# A minibinder for a Curtobacterium PIN domain-containing protein

The target is a PIN domain-containing protein from Curtobacterium.

Target sequence: MTSRDRVIAMEAVELMPESVVLDHSFVFAALESEARHHAAAADFLERLTRGGTRLLFTDLLELQLHDRAFATAIRAQSASQRRSGRTPSAGADELARAFIGRWRNVLLESDAVHVEVSDLMDDLMYYSERFRLSSISAVHAALVMAADADGLATVDPTFGAVDASLLPLFLPRDVVRFARRGRELPA

Starting binder sequence: HRRRRRDRFRELLEGQKFRYIKLVAYVFLDRVSDALKRSGLDDDPKIKEKVDKIVDEFKEELKKYQKSPEFDRGEIRALLAEKQDEAREIVN

Predicted starting complex, target first:
């Protein structure tokens, strides 16, 4: 793997970075044992925390985590209900709250920096306009640039479409090739 | 330009102490509430009065820490652990 395209497999990182921006897909994968890429994401999050890496995120991440945790809990209970014929939606709320509790425990033990999206608004508007980024991509790029972070930890290789100068990526090995392909395409 | 970038990042780091203190307070309240429910004590007015006193004392300790110039997450976690032990003695 080459660092020239600024895409790094999480599994290949030996020296922990000083700072990493997190997206919701990475955090969900790390904390949900049934999630795709759980093993890579959980291991990387544990190593980041033990290494004292500064974990940066915004209030967007917490909103997206709650939505995803709830949707996943509903799907799990619906699958159980089809087998048994009973599962109230109140149990989905409890599962989602338990997931968010796991996230809060990570924050308790981490050097975490929570940045409000409103504090990034001018930056995200600049990056969105200049680089034609979606709002979500622009938020992550703005935070990486504002904090001079070492990169974004994600399991979503579509971030590879973001200009490499803005957004170094830490991804599971399985999807690194997709992010690299996005970076090699001409504008 | 360079001073504005350093000042902006420093400004992004402001308020992290307050946010961490709020997180710790929410974690304590959630853990106490769960312990009361698991023990069947969430409707006992004598137990609730004792727990509310511990909660109020913890909130006062966190307010004092907030006013200090220090920010050490380990120290705040130690305060949390101490108050959790006090609450655990009441619930158990």
């Amino acid at each position: 793997m080459t660092s020239r395209d600024r895409v790094i497999a999480m599994e290949a990182v030996e020296l922990m970075p000083e700072s990493v921006v997190l997206d919701h897909s990475f955090v969900f994968a790390a904390l949900e044992s049934e999630a795709r890429h759980h093993a890579a994401a959980a291991d990387f999050l544990e190593r980041l925390t033990r290494g004292g890496t500064r974990l940066l995120f915004t209030d967007l991440l917490e909103l997206q985590l709650h939505d995803r945790a709830f949707a996943t809990a509903i799907r799990a209970q619906s699958a159980s209900q089809r087998r048994s014929g009973r599962t109230p939606s109140a149990g989905a709320d409890e599962l989602a709250r338990a997931f968010i509790g796991r996230w809060r425990n990570v924050l308790l033990e981490s050097d975490a920096v929570h940045v409000e999206v409103s504090d990034l608004m001018d930056d995200l508007m600049y990056y969105s306009e200049r680089f034609r980024l979606s709002s979500i991509s622009a938020v992550h790029a703005a935070l990486v640039m504002a904090a001079d972070a070492d990169g974004l930890a994600t399991v979503d290789p579509t971030f590879g479409a973001v200009d490499a100068s803005l957004l170094p990526l830490f991804l599971p090995r399985d999807v690194v090739r997709f992010a690299r392909r996005g970076r090699e395409l001409p504008a | 330009h360079r001073r504005r970038r350093r000042d902006r990042f420093r400004e992004l780091l402001e308020g992290q102490k307050f946010r961490y203190i709020k997180l710790v307070a929410y974690v304590f309240l959630d853990r106490v509430s769960d312990a009361l429910k698991r023990s069947g004590l969430d409707d006992d007015p004598k137990i609730k009065e004792k727990v509310d006193k511990i909660v109020d004392e913890f909130k006062e300790e966190l307010k004092k820490y907030q006013k200090s110039p220090e920010f050490d997450r380990g120290e705040i976690r130690a305060l949390l652990a101490e108050k959790q032990d006090e609450a655990r003695e009441i619930v158990n």

All structures and binding effects described here are computed predictions, and none has been measured.

## The contacts around target L108 and D111

Are Y20L and R31N predicted to make the binder–target association less stable?

Yes, the modelled association is far less stable. In the starting design, binder Y20 rests against target L108 and hydrogen-bonds to its backbone, while binder R31 hydrogen-bonds to target N105. Leucine has no hydroxyl and asparagine has a shorter reach, so both bonds may be lost, but the mutant cannot be placed reliably on the target. The starting sequence remains the working design.

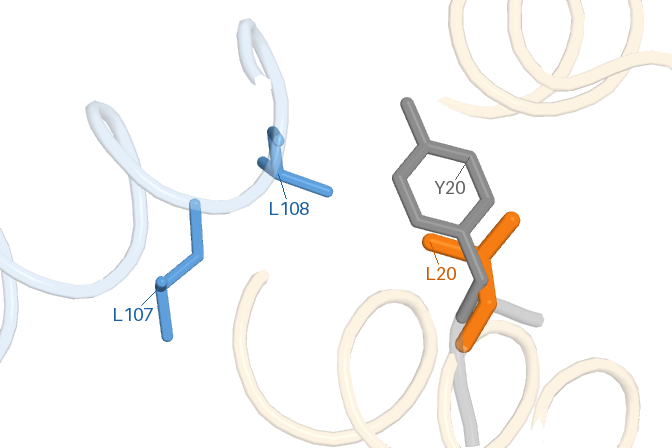
Y20L beside target L107 and L108, with the old side chain in gray, the new one in orange and target residues in blue. Throughout, dashed lines are the polar contacts of just the one model drawn; only those that persist from model to model count as bonds in the text.

Is the binder expected to bind the target better with L12Q, L23I and R73N?

No, predicted binding is far worse. Binder Q12 adds hydrogen bonds to target D119 and the E116 backbone, and binder I23 keeps the leucine's partners. Binder N73, however, gives up the arginine's salt bridge to target D111 and its bonds to the neighboring backbone. That loss plausibly outweighs the gains, though the substitutions are not tested separately.

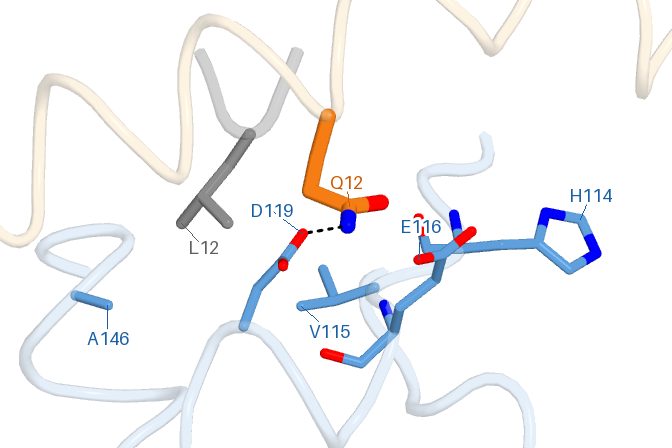
L12Q among target H114, V115, E116, D119 and A146.

If a mutant with Y20L, L23Q and R31W were made, would it be expected to lose grip on the target?

Yes, its predicted grip loosens greatly. Binder Y20, L23 and R31 normally line the target helix bearing R104, N105, L107 and L108. No trustworthy bound structure emerges for the mutant, so one can only infer that removing the tyrosine and arginine, while making position 23 polar, spoils this fit.

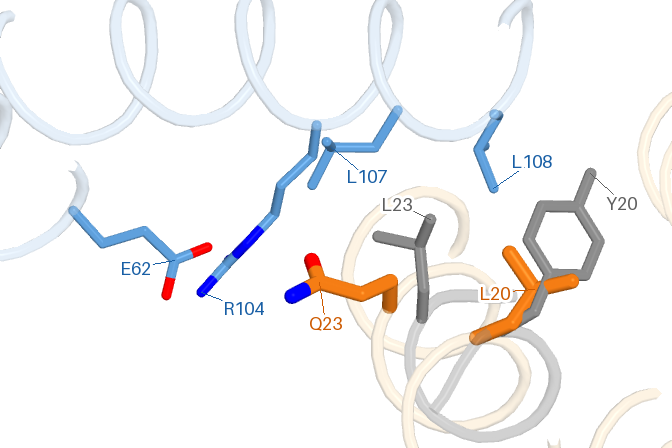
L23Q and Y20L with target E62, R104, L107 and L108.

## The target strand around H114 and its neighbors

Do L13T, R19H and R73E strengthen predicted binding?

No, computed binding gets much weaker, and the binder shifts. Binder T13 loses the leucine's contact with target V113, and binder H19 still touches target H114 but has no salt bridge to E116. Binder E73 puts a negative charge beside target D111, probably turning attraction into repulsion.

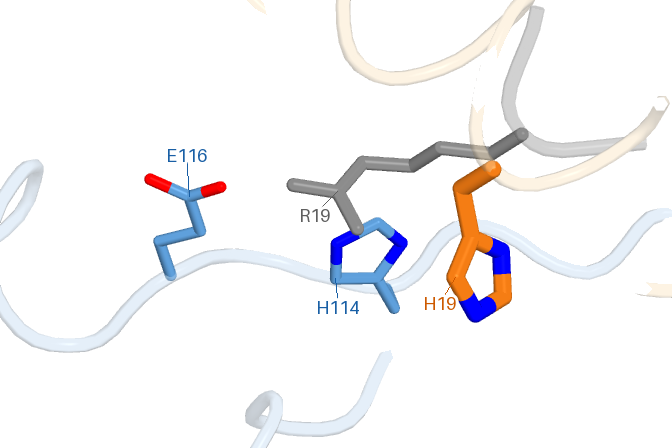
R19H next to target H114 and E116.

Weaker or stronger in the predictions: the binder with R8N, R19N and R77K?

Much weaker, as modelled. Binder N8 loses the salt bridge to target D123, and binder N19 only grazes target H114. Binder K77 still pairs with target E109 but lacks the arginine's contacts with L108, suggesting that charge is only part of that residue's job. The binder also settles in a different position.

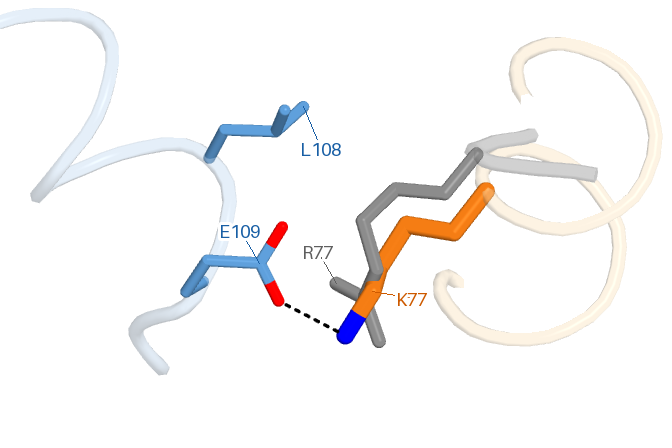
R77K beside target L108 and E109.

Are L12I and R19Y predicted to make the association less stable?

No, the modelled association becomes more stable. Binder I12 stays against target V115 and also reaches D119. Binder Y19 gives up the salt bridge to target E116, but lies against target F57 and H114 and hydrogen-bonds to E62. An aromatic ring with a polar tip may suit this mixed surface, although either substitution could supply the gain. Both enter the working design.

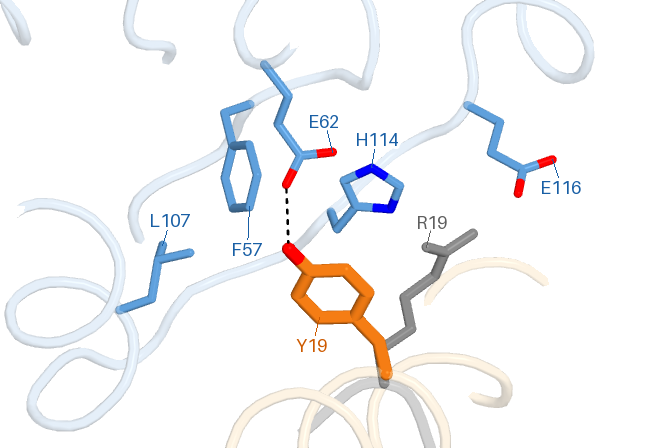
R19Y among target F57, E62, L107, H114 and E116.

Does the modelled binder bind better with R8N and Q16W?

No, it is predicted to bind far worse than the working design. Binder W16 touches target V113 but loses the glutamine's hydrogen bond to the H114 backbone. Binder N8 loses its link to target D123, which pairs with binder R5 instead. Either missing polar contact could account for the decline.

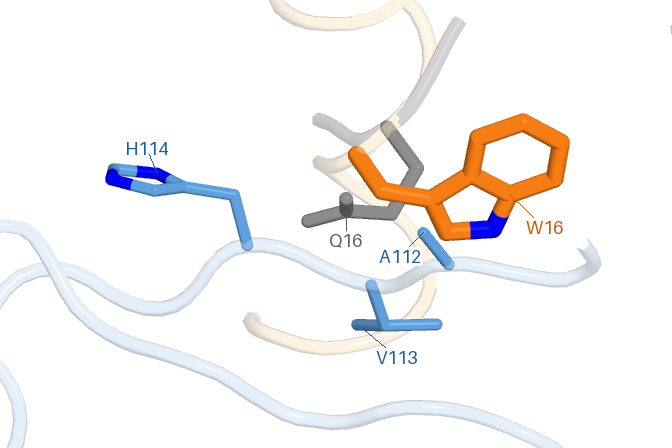
Q16W along target A112, V113 and H114.

Would a mutant carrying L13W, L23D and R31I be expected to lose grip?

Yes, its computed grip loosens sharply. Binder D23 gains a salt bridge to target R104 but abandons L107 and L108, nonpolar neighbors that probably suit a carboxylate poorly. Binder I31 cannot hydrogen-bond to target N105. Binder W13 keeps target V113 and adds R54, without rescuing the combination.

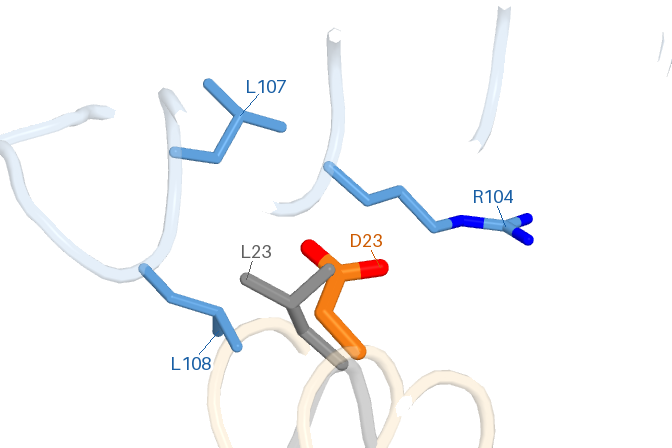
L23D beside target R104, L107 and L108.

Do L13K, Y19I and L80F strengthen the modelled binding?

No, predicted binding gets much weaker. In the working design, binder L13 and L80 cover target V113 and L108 respectively, and binder Y19 meets target F57, H114 and E62. The new charge, the lost tyrosine or the added bulk could each be harmful, but the mutant's placement is too uncertain for contacts to explain the result.

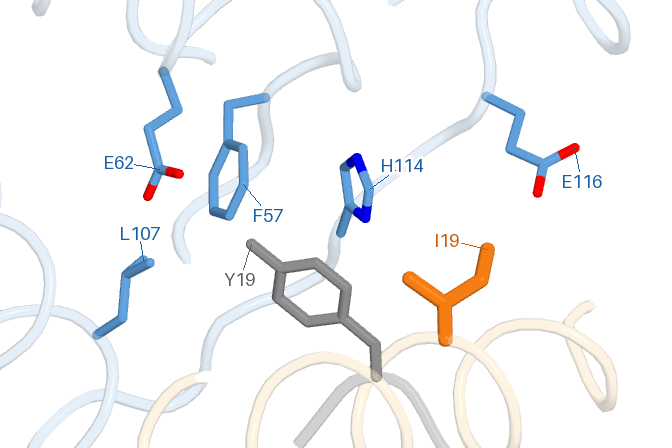
Y19I with target F57, E62, L107, H114 and E116.

Weaker or stronger, as computed: the binder with F9A and Y19R?

Weaker, in the prediction. Binder F9 spans a hydrophobic patch of target L56, V113, A146 and A147, whereas alanine merely brushes A146. Binder R19 recovers its salt bridge to target E116 but loses the tyrosine's contacts with F57 and E62. Less buried nonpolar surface at both positions is a plausible cause.

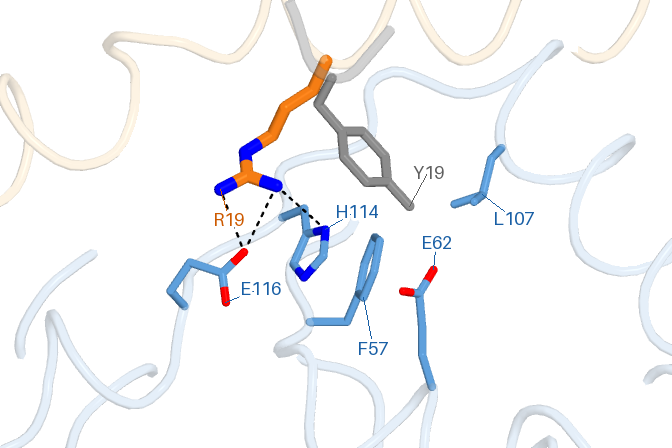
Y19R among target F57, E62, L107, H114 and E116.

## The rim of the interface and the patch at target A147

Are G15R, Y26L and L29E predicted to make the association less stable?

No, the computed association becomes more stable. None of the old residues holds a lasting contact with the target. Now binder R15 forms a salt bridge with target D119 and binder L26 leans on target R104, while binder E29 makes no persistent contact. Binder Y19 also trades target F57 and E62 for E116. The wider interface probably helps, despite binder K37 lying near the similarly charged target R97. All three substitutions join L12I and R19Y in the working design.

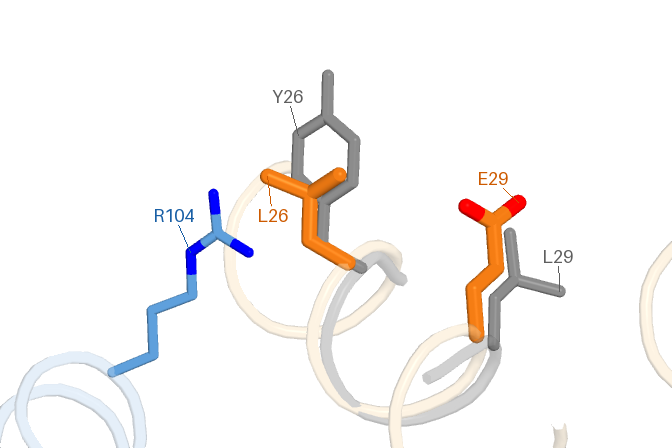
Y26L and L29E with target R104.

Is the binder expected to bind better with D42A and E61D?

No, predicted binding is about the same. Binder position 42 lies in a loop and position 61 in the second helix, and neither engages the target before or after. The working design is kept as it is.

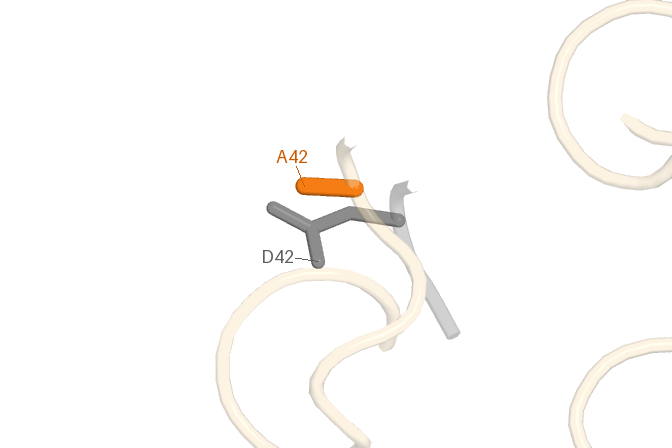
D42A, with no target residue near enough to draw.

Would a mutant with R6T, F9L and E11K be predicted to lose grip?

No, its modelled grip stays about the same, and it is not carried forward. Binder positions 6 and 11 form no lasting target contacts. Binder L9 retains only target A147 from the phenylalanine's patch, and the salt bridge between binder R8 and target D122 disappears. The contacts do not explain why these losses cost so little.

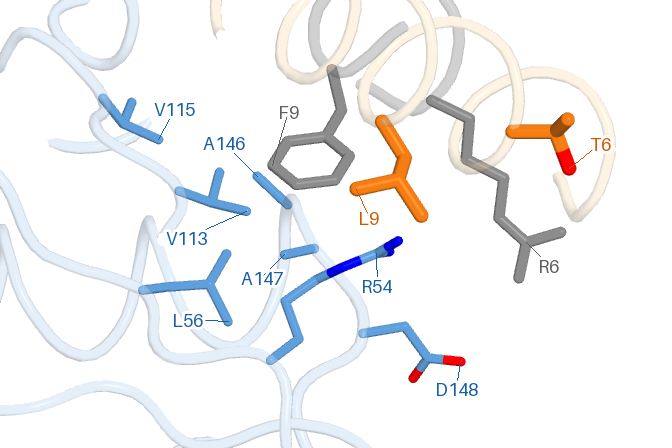
F9L and R6T with target residues including L56, V113, A146 and A147.

Do R5Q, L13D and Y20M strengthen predicted binding?

No, computed binding gets weaker. Binder Q5 leaves target D123, binder D13 leaves target V113, and binder M20 loses the tyrosine's hold on target L108. The binder moves and finds other contacts, including a salt bridge from its D7 to target R54, but these apparently do not make up the difference.

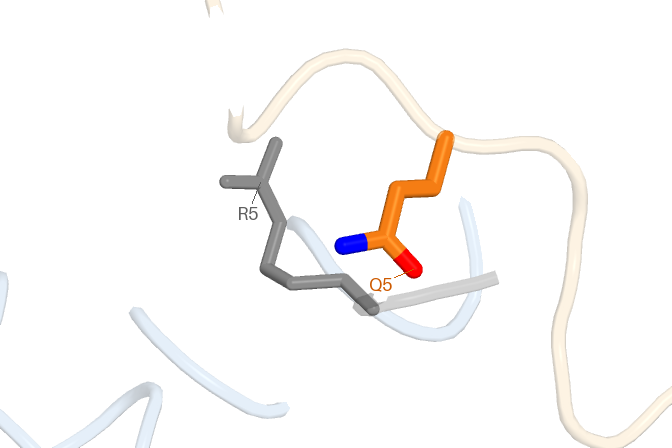
R5Q, with the old binder overlaid on the new pose and no target residue near enough to draw.

## The binder's outer surface and third helix

Weaker or stronger in the predictions: the binder with V32T and R88E?

Neither, as modelled binding is about the same. Binder position 32 in the first helix and position 88 in the third have no regular target partner in either form, which probably explains why even a charge reversal is tolerated. The working design does not change.

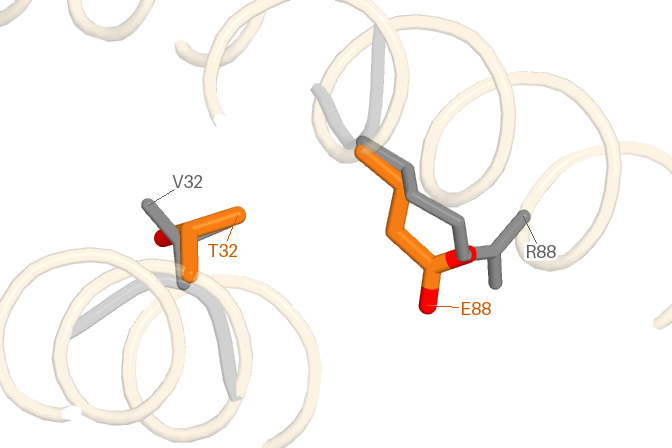
V32T and R88E, with no target residue in drawing range.

Are R6T, F9L and L79A predicted to make the association less stable?

No, computed stability is about the same. Binder positions 6 and 79 do not engage the target, and binder L9 again keeps only target A147. Leucine seems an adequate hydrophobic residue here despite its smaller footprint, but the substitutions are not adopted.

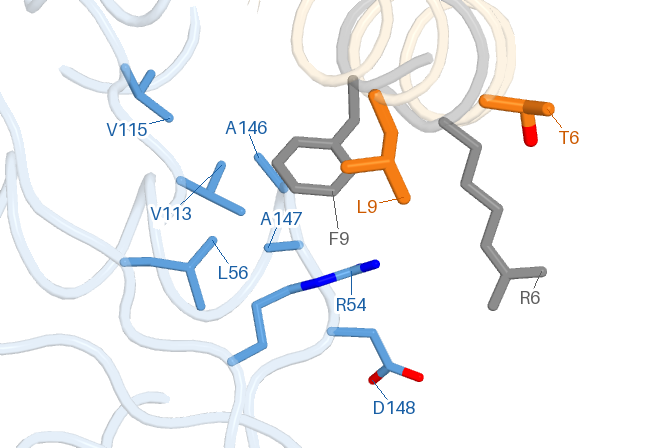
F9L and R6T with target R54, L56, V113, V115, A146, A147 and D148.

Does the modelled binder bind better with R6T and R38A?

No, it is predicted to bind about as well. Neither binder arginine has a lasting partner on the target, and neither replacement finds one, so these charges appear dispensable. The working design stays the same.

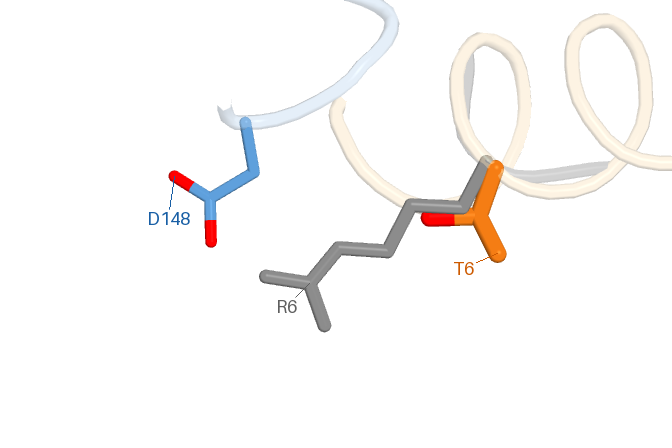
R6T near target D148.

Would a mutant carrying Q16H, R73Y and R77Y be expected to lose grip?

Yes, its predicted grip loosens greatly. Binder H16 keeps the bond to the target H114 backbone and adds another to A112. Binder Y73, however, lets go of target D111 and A112. Binder Y77 still touches target L108 but loses the bond to its backbone, and offers E109 a hydrogen bond in place of a salt bridge. Removing positive charge opposite these acidic residues is a likely cause.

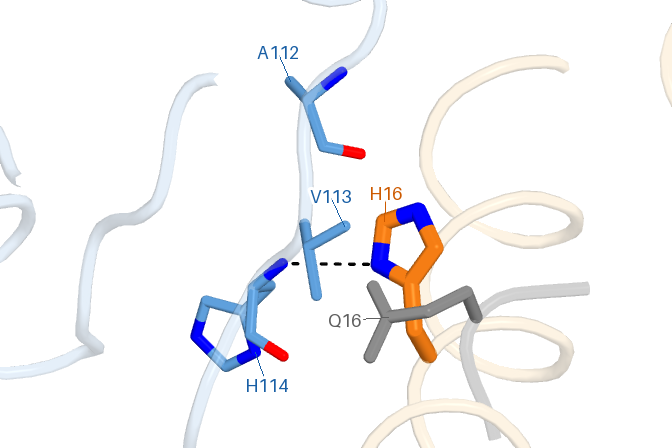
Q16H along target A112, V113 and H114.

## The whole interface

The best design overall carries L12I, G15R, R19Y, Y26L and L29E, and is predicted to bind better than the starting design.

Final binder sequence: HRRRRRDRFREILERQKFYYIKLVALVFEDRVSDALKRSGLDDDPKIKEKVDKIVDEFKEELKKYQKSPEFDRGEIRALLAEKQDEAREIVN

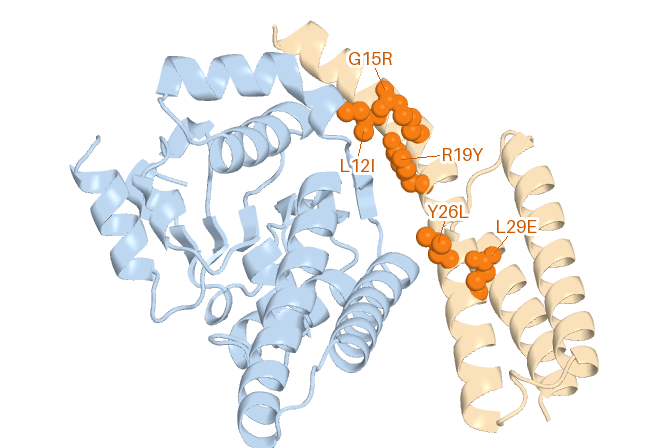
The final complex, with the target in pale blue, the binder in pale orange and side chains that differ from the start as orange spheres.

The predictions favor a first helix that lays nonpolar side chains along the target. Binder F9 covers the patch around target A147, where leucine also serves. Binder I12 and L13 meet target V115 and V113, and binder L23 and L26 rest on the target helix at R104. From the third helix, binder L80 covers target L108.

Among these, the favored residues supply hydrogen bonds: binder Q16 to the target H114 backbone, binder Y20 to the target L108 backbone, and binder R31 to target N105. Binder Y19 sets its ring against target H114 and bonds to a nearby glutamate. Arginine is favored opposite the target's acidic residues, with binder R8 and R15 facing the stretch from target D119 to D123, binder R73 facing target D111, and binder R77 facing target E109.

Because every mutant combines substitutions, these preferences for single positions are inferences. With that limit, the predictions argue against polar or charged residues at binder positions 13 and 23, against replacing Q16 or Y20, and against removing the arginines at 8, 31, 73 and 77. Changes confined to positions without target contacts make little predicted difference. The favored course is to preserve the central contacts while extending the interface toward target D119 and R104.